Substitutions in a minibinder against a Bacillaceae hydrolase

The starting design is a 68-residue minibinder with four helices, modelled with helices 1, 3 and 4 lying against a hydrolase from Bacillaceae.

Starting binder: MSRRKSVAEIFAEALGISEEDFRRKAREPEGRAEVIFIIESMIKVFELVGSPEAREYAEMFKEALREL

Target hydrolase: MAELKGIEILTIEKNSFVIHPTLIWDEKQTLLIDTGMPGFMEDINVVMAKANKSLEDLTGILLTHQDIDHIGSLPEILTACTQYLTIYAHEGDIPFIEGDIPLLKANPDNFSEKEWESLPDPFKFIYLHPPKAKVTASLHDNQLLDIDGGIEIIHTPGHTPGHISLFHKRSGTLVAGDALLAEDGRLQHPDPVNTPNMELAIQSLKKLLAYPIKQIVCFHGGMVTENIQEQLEGLVQSKAL

Backbone model:
Amino acid sequence: MAELKGIEILTIEKNSFVIHPTLIWDEKQTLLIDTGMPGFMEDINVVMAKANKSLEDLTGILLTHQDIDHIGSLPEILTACTQYLTIYAHEGDIPFIEGDIPLLKANPDNFSEKEWESLPDPFKFIYLHPPKAKVTASLHDNQLLDIDGGIEIIHTPGHTPGHISLFHKRSGTLVAGDALLAEDGRLQHPDPVNTPNMELAIQSLKKLLAYPIKQIVCFHGGMVTENIQEQLEGLVQSKAL
Amino acid sequence: MSRRKSVAEIFAEALGISEEDFRRKAREPEGRAEVIFIIESMIKVFELVGSPEAREYAEMFKEALREL
């Protein structure tokens, strides 16, 4: 029996910071899902060896959303790779990823004049110069990517307007992005501090109940395999009051 | 001429706490690891931008990293 060929969880741990980008591939395509923080390109290349892959094998990169810990190494990877890469994102986040609009969580216009003036200059500099790259393929809800038996795109807004999760049909794996967190093998709601529209984020979780999910990869917190349906149902209902 | 702020002052201002409180948090294993991670991420952004101002910030934060 073949193992989970064509999908690999690329766990990267740097000090206490742990993230789980994912790789999905078949005989023709190799897709990296999210790129970590700025400076993670070599870390990604190292962990891709678990799938006998390297950055030179990539044919595409998919961004679940605009946040800096997901798009962070995209510019570096694009500079280092000589092959053409298809860059996928949902249209709701494309303006942010391309740098036409400041990142949602780092937009100066969302600060009062007092708040902005109190921010130290190096932090202001970061907000004004986020990583950015051109998106070459716009994704929409329910789109099917023909990679390794099919990847269904699920628009799961709330954390960001263009947030997506992916259902890998052959393995039954949901790549959640930040639609869900995991802690000690248990699913959690996305971080309230970093989720501008929590009500919408919880509504988005209802979509996941329709999928025959066998396991969930949360970018923060990792793989969850137990009682998936029961846990999702609980999360959908828990904010009721 | 205003004096140059230390990285500890910068972080304390960003967090809305005293410099003393920041230094205390940064000495704890979990706090230290978080500070190092943030500094390393900011350095990479400064290096990617590469302007003279960005290079100055990169060197300031690299020096702070060596002191942790």

Much of the interface is nonpolar. Binder Ile10, Phe11, Ala14, Met42, Phe46, Ala54, Tyr57 and Phe61 gather around a target patch made of Pro120, Pro122, Phe123, Phe125 and Ile126. Helix 3 also crosses a second patch, where binder Phe37 meets target Phe17, Met37 and Phe40, and nearby binder Lys44 forms a salt bridge with target Glu76.

The structures and binding effects described here, however plausible, are computed rather than measured. Each mutant is made from and compared with the baseline, meaning the best design so far. All substitutions are in the binder.

1. With Phe11 to Ile and Ala54 to Lys, predicted recognition of the target is far poorer. In the baseline, Phe11 on helix 1 touches target Phe123, and Ala54 on helix 4 sits against target Phe125. The mutant has no reliable bound model. Losing an aromatic partner and crowding a long, charged side chain against a ring could each hurt. Neither substitution is kept.

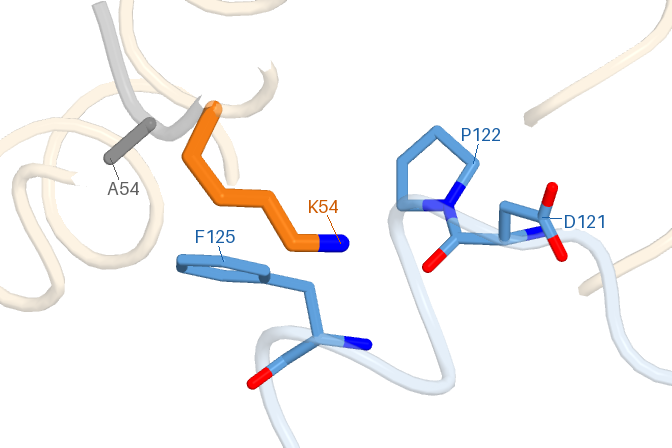
Ala54 to Lys, with the mutant laid onto the baseline pose, showing the old side chain in gray, the new one in orange and target Asp121, Pro122 and Phe125 in blue. Here and below, any dashes link polar atoms that lie close in one sampled model; the text goes by what most predictions agree on, which may be fewer bonds.

2. The mutant with Phe11 to Leu and Phe46 to Val is predicted to bind far worse. The original rings meet target Phe123 and target Phe125 and Ile126, respectively, and where their replacements sit is uncertain. Both new residues are hydrophobic but smaller, which suggests that size or ring shape matters in at least one place. The baseline stands.

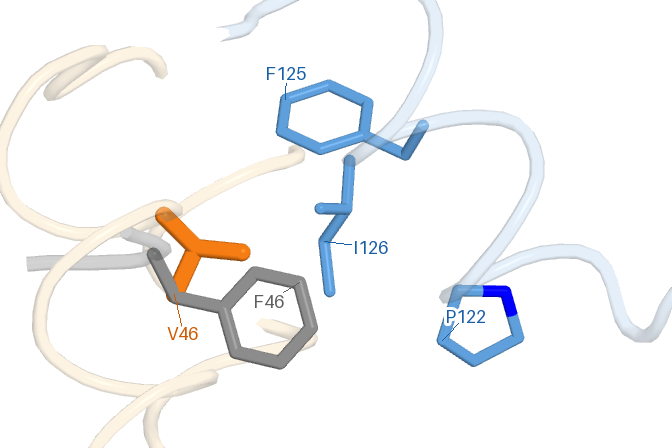
Phe46 to Val beside target Pro122, Phe125 and Ile126.

3. Glu40 to Ile with Lys44 to His is a large predicted regression from the baseline. Glu40 only grazes target Asn15, whereas Lys44 runs along target Pro38 and Gly39 and pairs with Glu76. The mutant cannot be placed with confidence. Histidine, shorter and mostly neutral, would probably not sustain that salt bridge, though the Glu40 substitution may also contribute. Both are dropped.

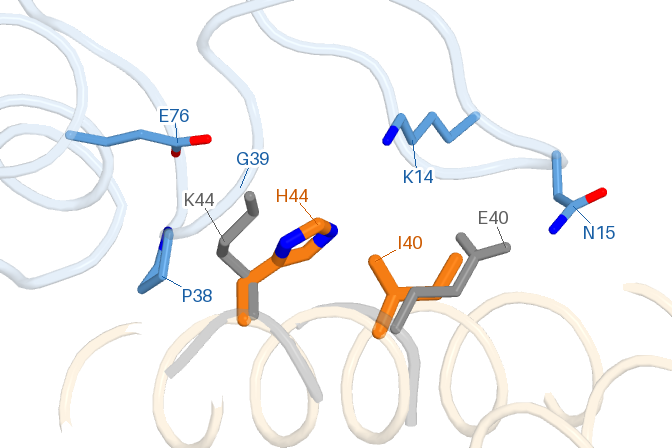
Lys44 to His and Glu40 to Ile, with target Lys14, Asn15, Pro38, Gly39 and Glu76.

4. After Lys25 to Tyr, Leu48 to Phe and Ser51 to Asp, the binder is expected to gain affinity over the baseline. On helix 3, Leu48 leans on target Glu76, while Phe48 meets target Pro75, whose nonpolar ring is a natural partner for an aromatic side chain. Binder position 25 has no steady contact before or after, and loop position 51 still only brushes target Phe125. Phe48 is thus a plausible source of the gain, but it is not tested alone. All three substitutions enter the baseline.

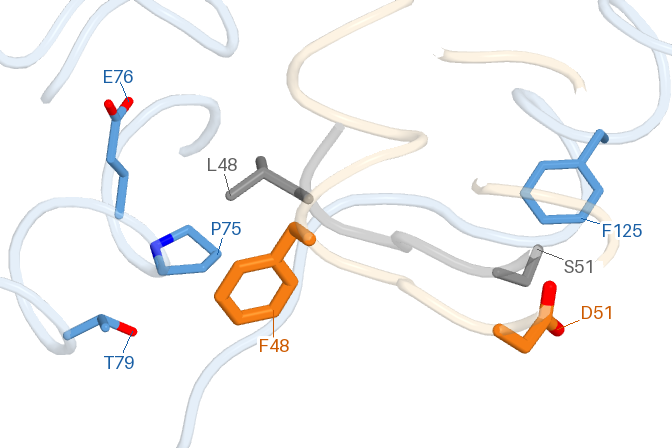
Leu48 to Phe and Ser51 to Asp, with target Pro75, Glu76, Thr79 and Phe125.

5. Against the target, the mutant with Met42 to Tyr and Phe61 to Arg is predicted to perform far worse than the baseline. Flexible Met42 fits among target Pro122, Phe123 and Ile126, and Phe61 covers target Pro122. No dependable pose emerges for the mutant. A rigid tyrosine may not fit that space, and arginine brings charge to a nonpolar surface. Neither is retained.

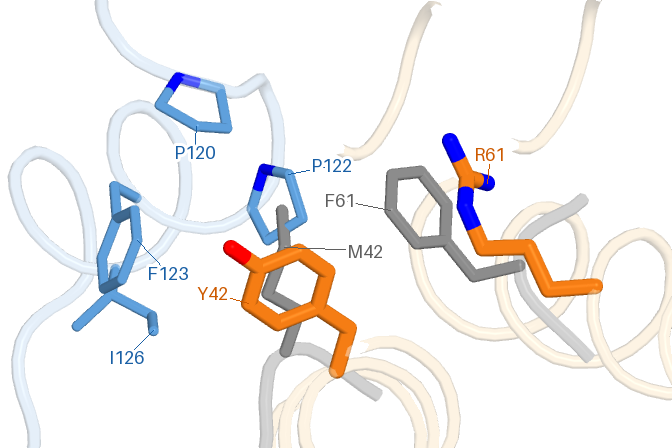
Met42 to Tyr and Phe61 to Arg near target Pro120, Pro122, Phe123 and Ile126.

6. In the mutant with Lys44 to Gln and Tyr57 to His, modelled recognition is far poorer. Its placement is unresolved, but neutral glutamine cannot reproduce the salt bridge to target Glu76, and histidine offers less surface than Tyr57 spreads over target Asp121, Pro122 and Phe125. Either loss could be responsible. The baseline is unchanged.

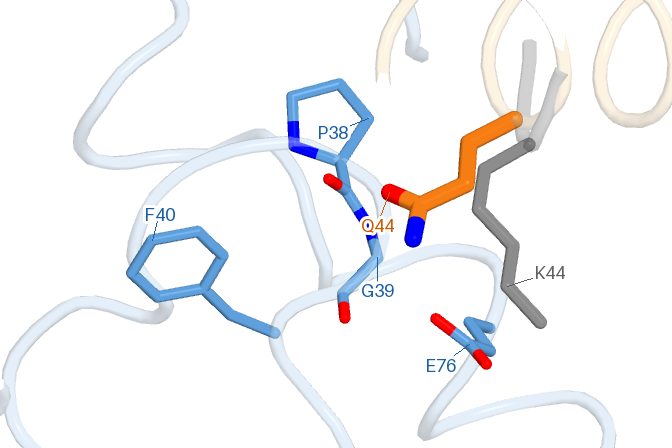
Lys44 to Gln, with the mutant laid onto the baseline pose, beside target Pro38, Gly39, Phe40 and Glu76.

7. The mutant combining Phe11 to Val, Glu34 to Tyr and Lys44 to Val is computed to bind far worse. In the baseline, Glu34 lightly touches target Asn15 and Ser16, Phe11 meets target Phe123, and Lys44 pairs with target Glu76. The short valines probably fall short of those last two partners, although there is no trustworthy pose to confirm it. None is carried forward.

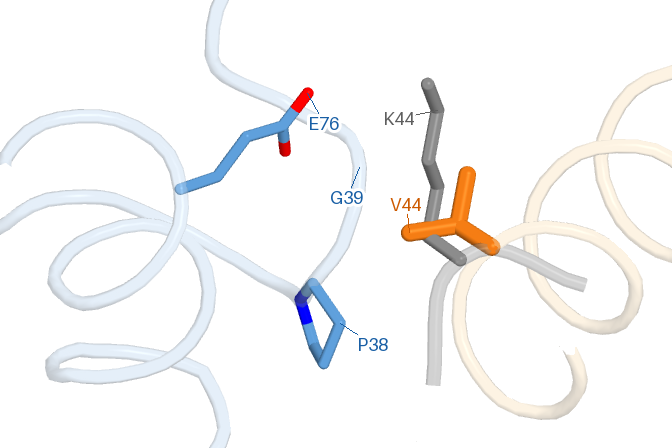
Lys44 to Val beside target Pro38, Gly39 and Glu76.

8. Glu30 to Leu with Lys44 to Tyr is a predicted regression. Tyr44 still lies along target Pro38 and Gly39, but a hydrogen bond to target Glu76 replaces the salt bridge. The backbone hydrogen bond between binder Glu30 and target Asn15 disappears, with Leu30 just skimming target Ser16, and binder Ile10 loses target Pro122. Tyrosine seems to cover part of lysine's role, which may be why this setback is milder than the earlier ones involving Lys44. The baseline stays.

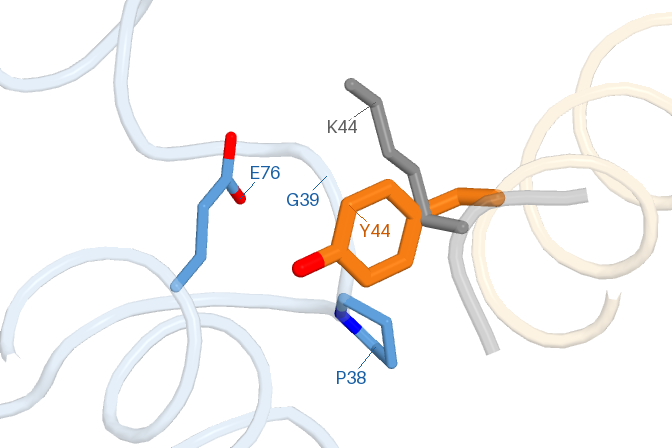
Lys44 to Tyr beside target Pro38, Gly39 and Glu76.

9. After Phe37 to Glu and Ala54 to Leu, the binder is expected to show a large loss in affinity. Baseline Phe37 nestles among target Lys14, Phe17, Met37 and Phe40, and Ala54 abuts target Phe125. The mutant's contacts cannot be assigned reliably. Burying a carboxylate in that mostly nonpolar patch is likely costly, and leucine may be too bulky at position 54. Both are discarded.

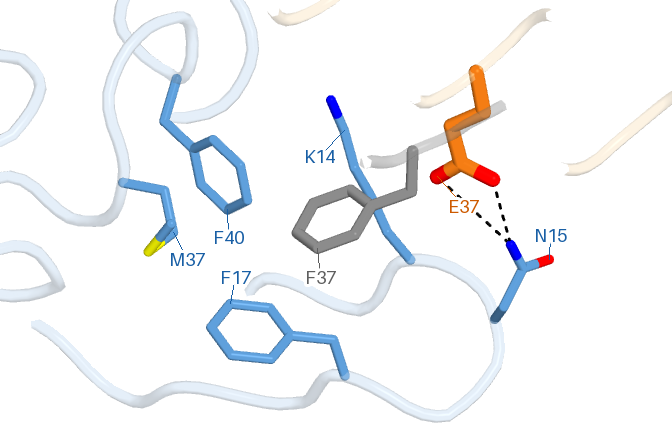
Phe37 to Glu among target Lys14, Asn15, Phe17, Met37 and Phe40.

10. The mutant with Phe37 to Trp, Phe46 to Val and Phe48 to Ala performs far worse than the baseline in the prediction. Trp37 keeps the same target neighbours, but Val46 loses target Pro122, and Ala48 gives up target Pro75 without finding another partner. On binder helix 4, Tyr57 also loses target Asp121 and Phe61 loses target Pro122. This points toward the two shortened side chains without clearing tryptophan. None is kept.

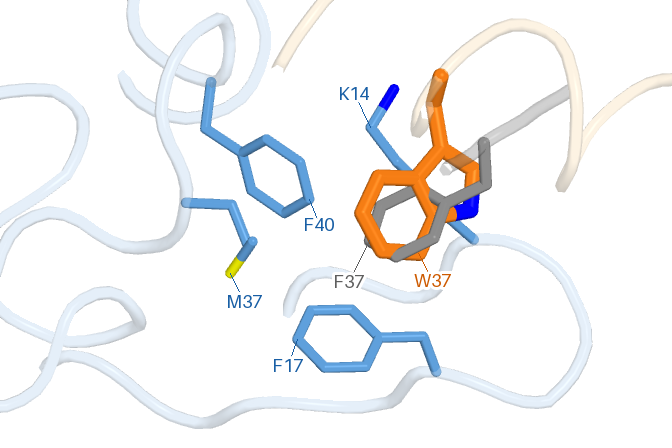
Phe37 to Trp among target Lys14, Phe17, Met37 and Phe40.

11. Ser41 to Leu with Phe48 to Ile gives essentially no predicted change from the baseline. Ser41 hardly reaches target Pro38, whereas Leu41 rests against target Met37 and Pro38. Ile48 touches target Glu76 in place of Pro75. Added nonpolar contact at position 41 may offset a loss at 48, or both substitutions may be nearly neutral. The baseline keeps Ser41 and Phe48.

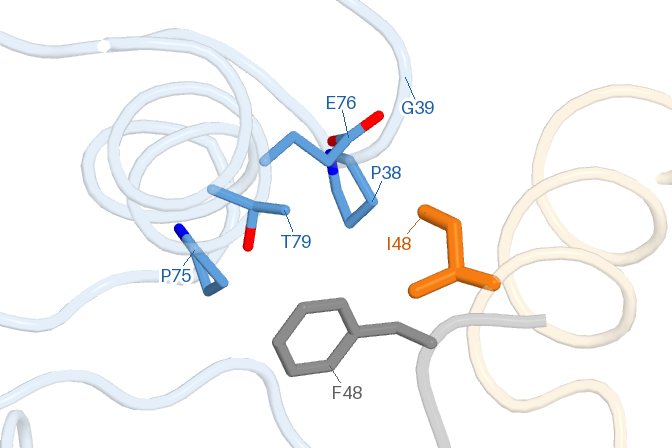
Phe48 to Ile, with target Pro38, Gly39, Pro75, Glu76 and Thr79.

12. With Ala33 to Ser, Phe37 to Leu and Glu53 to Gly, computed recognition is far poorer. Ser33 preserves the contact with target Asn15. Leu37 holds target Lys14, Phe17 and Phe40 but no longer reaches target Met37, and Gly53 loses the contact with target Phe125. Both patches are less well covered, and glycine may also loosen helix 4. All three are dropped.

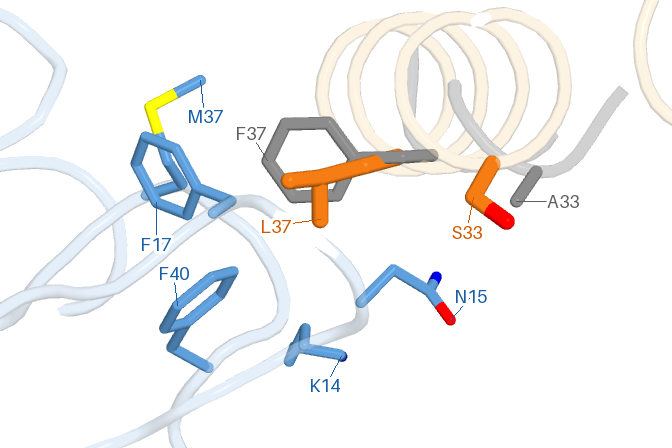
Phe37 to Leu and Ala33 to Ser, with target Lys14, Asn15, Phe17, Met37 and Phe40.

13. The mutant with Phe11 to Lys, Phe48 to Met and Val49 to Lys is predicted to bind far worse. In the baseline, Phe11 meets target Phe123, Phe48 meets target Pro75, and Val49 meets target Phe125 and His129. No convincing complex is obtained. The lysines would put charge against largely nonpolar rings, a likely mismatch. The baseline holds.

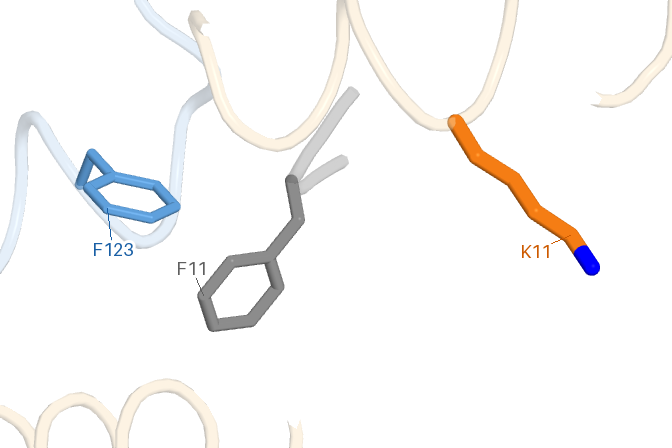
Phe11 to Lys beside target Phe123, with the mutant laid onto the baseline pose.

14. After Phe37 to His and Phe61 to Leu, expected affinity falls far below the baseline's. The new contacts are uncertain. Histidine would bring a smaller, more polar ring to target Phe17, Met37 and Phe40, while leucine removes the aromatic face next to target Pro122. Their effects cannot be separated, and neither is adopted.

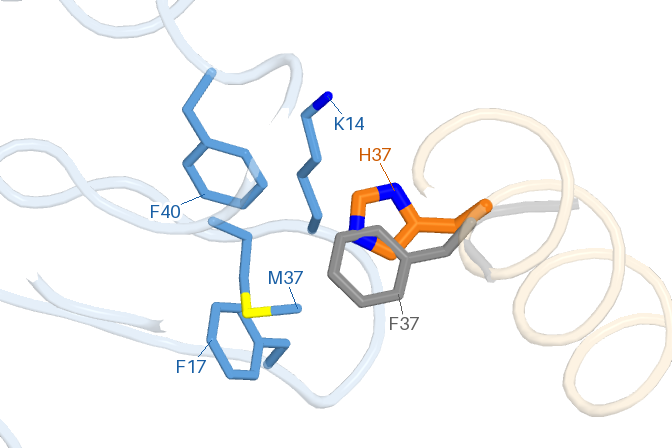
Phe37 to His, with the mutant laid onto the baseline pose, among target Lys14, Phe17, Met37 and Phe40.

15. Against the target, the mutant with Ile10 to Arg and Tyr57 to Phe is modelled to perform far worse. Ile10 normally tucks against target Pro120, Pro122 and Phe123, and Tyr57 against target Asp121, Pro122 and Phe125. The mutant has no well-defined pose. Arginine on that nonpolar surface is the more drastic change, but losing the tyrosine hydroxyl may also matter. Neither is kept.

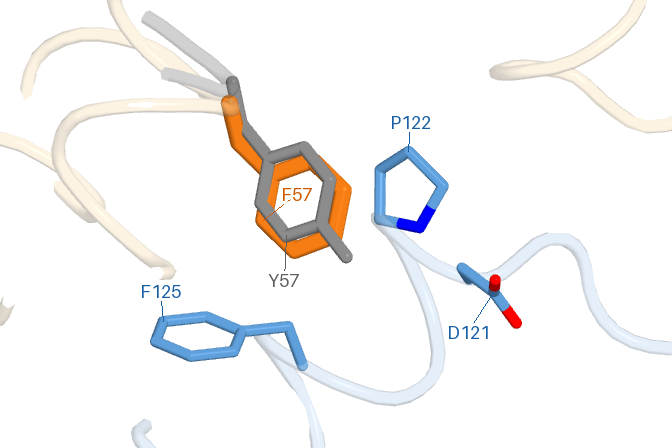
Tyr57 to Phe beside target Asp121, Pro122 and Phe125.

16. In the mutant with Ile10 to Arg, Ala33 to Pro and Phe37 to Glu, predicted recognition is far poorer. Charged residues replace hydrophobic ones at both patches, facing target Pro122 and Phe123 on one side and target Phe17 and Phe40 on the other. Proline may also distort helix 3 where Ala33 meets target Asn15. Without a reliable pose, these remain inferences. The baseline is retained.

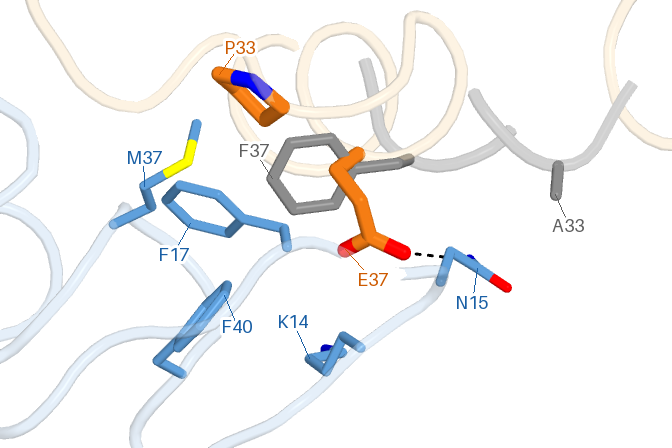
Phe37 to Glu and Ala33 to Pro, with target Lys14, Asn15, Phe17, Met37 and Phe40.

17. The mutant with Ser41 to Ala and Val45 to Tyr is predicted to bind better. Ala41, small and favorable to helices, settles against target Gly39 and Phe40, where serine only grazes target Pro38. Tyr45 keeps valine's contacts with target Pro38 and Ile126 and extends to Pro131, again pairing an aromatic ring with a proline. Elsewhere, binder Tyr25 gains hydrogen bonds to target Asn15 and Ser16, and binder Glu30 rests on that Asn15. Binder Glu13 and Ala14 lose target Pro120, and binder Met42 loses target Pro122. The gains apparently outweigh the losses, though neither substitution can take sole credit. Both join the baseline.

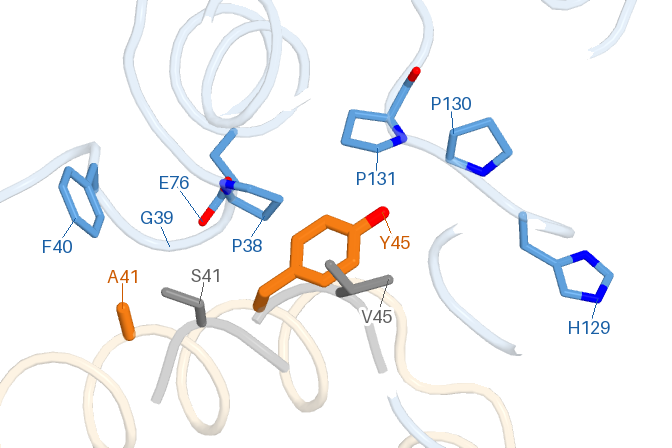
Val45 to Tyr and Ser41 to Ala, with target Pro38, Gly39, Phe40, His129, Pro130 and Pro131.

18. Glu30 to Phe with Phe37 to Glu is a computed regression from the baseline. Phe30 meets target Met37 and Ile68 instead of Asn15. Glu37 hydrogen-bonds to target Asn15 and still touches Phe17, but gives up target Ile12, Lys14, Phe40 and Asp43. The binder shifts: its Leu15 and Ile17 reach target Pro120 and its Phe22 reaches target Phe123, while its Ile10 loses both and its Ala14 loses Phe123. These new contacts may soften the loss compared with the earlier Glu37 mutants, although the baseline also differs. Neither substitution is kept.

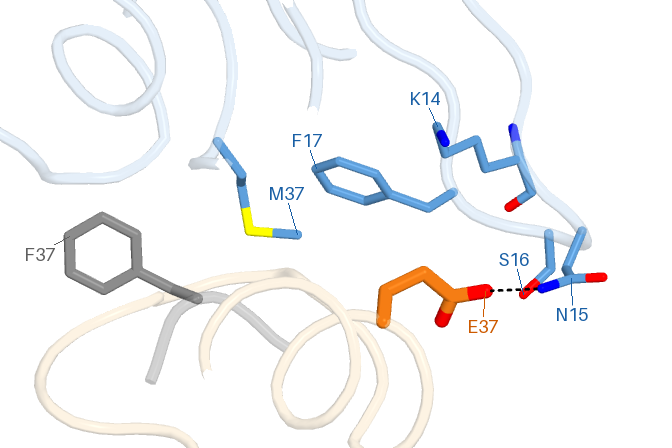
Phe37 to Glu, with the baseline binder laid onto the new pose, among target Lys14, Asn15, Ser16, Phe17 and Met37.

The best design overall is mutant 17, carrying Lys25 to Tyr, Ser41 to Ala, Val45 to Tyr, Leu48 to Phe and Ser51 to Asp. It is predicted to bind better than the start, and its interface is modelled with confidence.

Final binder: MSRRKSVAEIFAEALGISEEDFRRYAREPEGRAEVIFIIEAMIKYFEFVGDPEAREYAEMFKEALREL

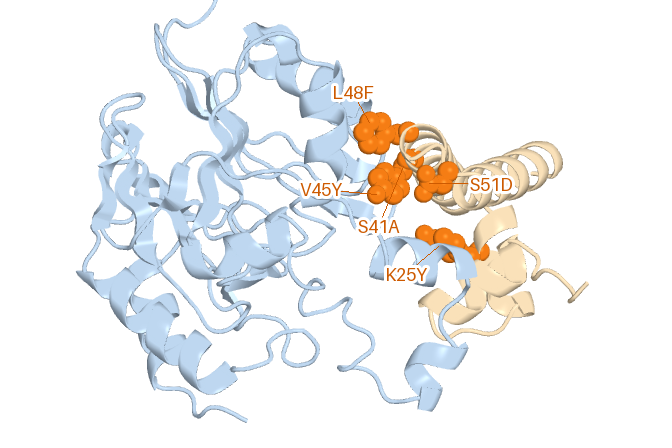
The whole final complex, with the target in pale blue, the binder in pale orange and the side chains that differ from the start as orange spheres.

For this target, the predictions favor hydrophobic and especially aromatic side chains across both patches, with the caution that every mutant combines substitutions. Binder helix 3 carries much of the interface: Phe37 against target Phe17 and Phe40, a small Ala41 beside target Gly39, Tyr45 reaching target Pro131, and Phe48 on target Pro75. Leu41 with Ile48 is tolerated on an earlier baseline. Around target Pro122, Phe123 and Phe125, the predictions favor keeping binder Ile10, Met42, Phe46, Val49, Tyr57 and Phe61, with a small residue at 54. Polar groups belong by target Asn15 and Ser16, where binder Tyr25 and Glu34 form hydrogen bonds.

Binder Phe11 and Lys44 are not among the final design's steady contacts, yet every mutant replacing either is predicted to fare worse, so keeping them is the cautious choice. The changes the predictions disfavor are new charges facing the nonpolar patches, smaller side chains in place of the central aromatics and, more tentatively, glycine or proline within the contacting helices.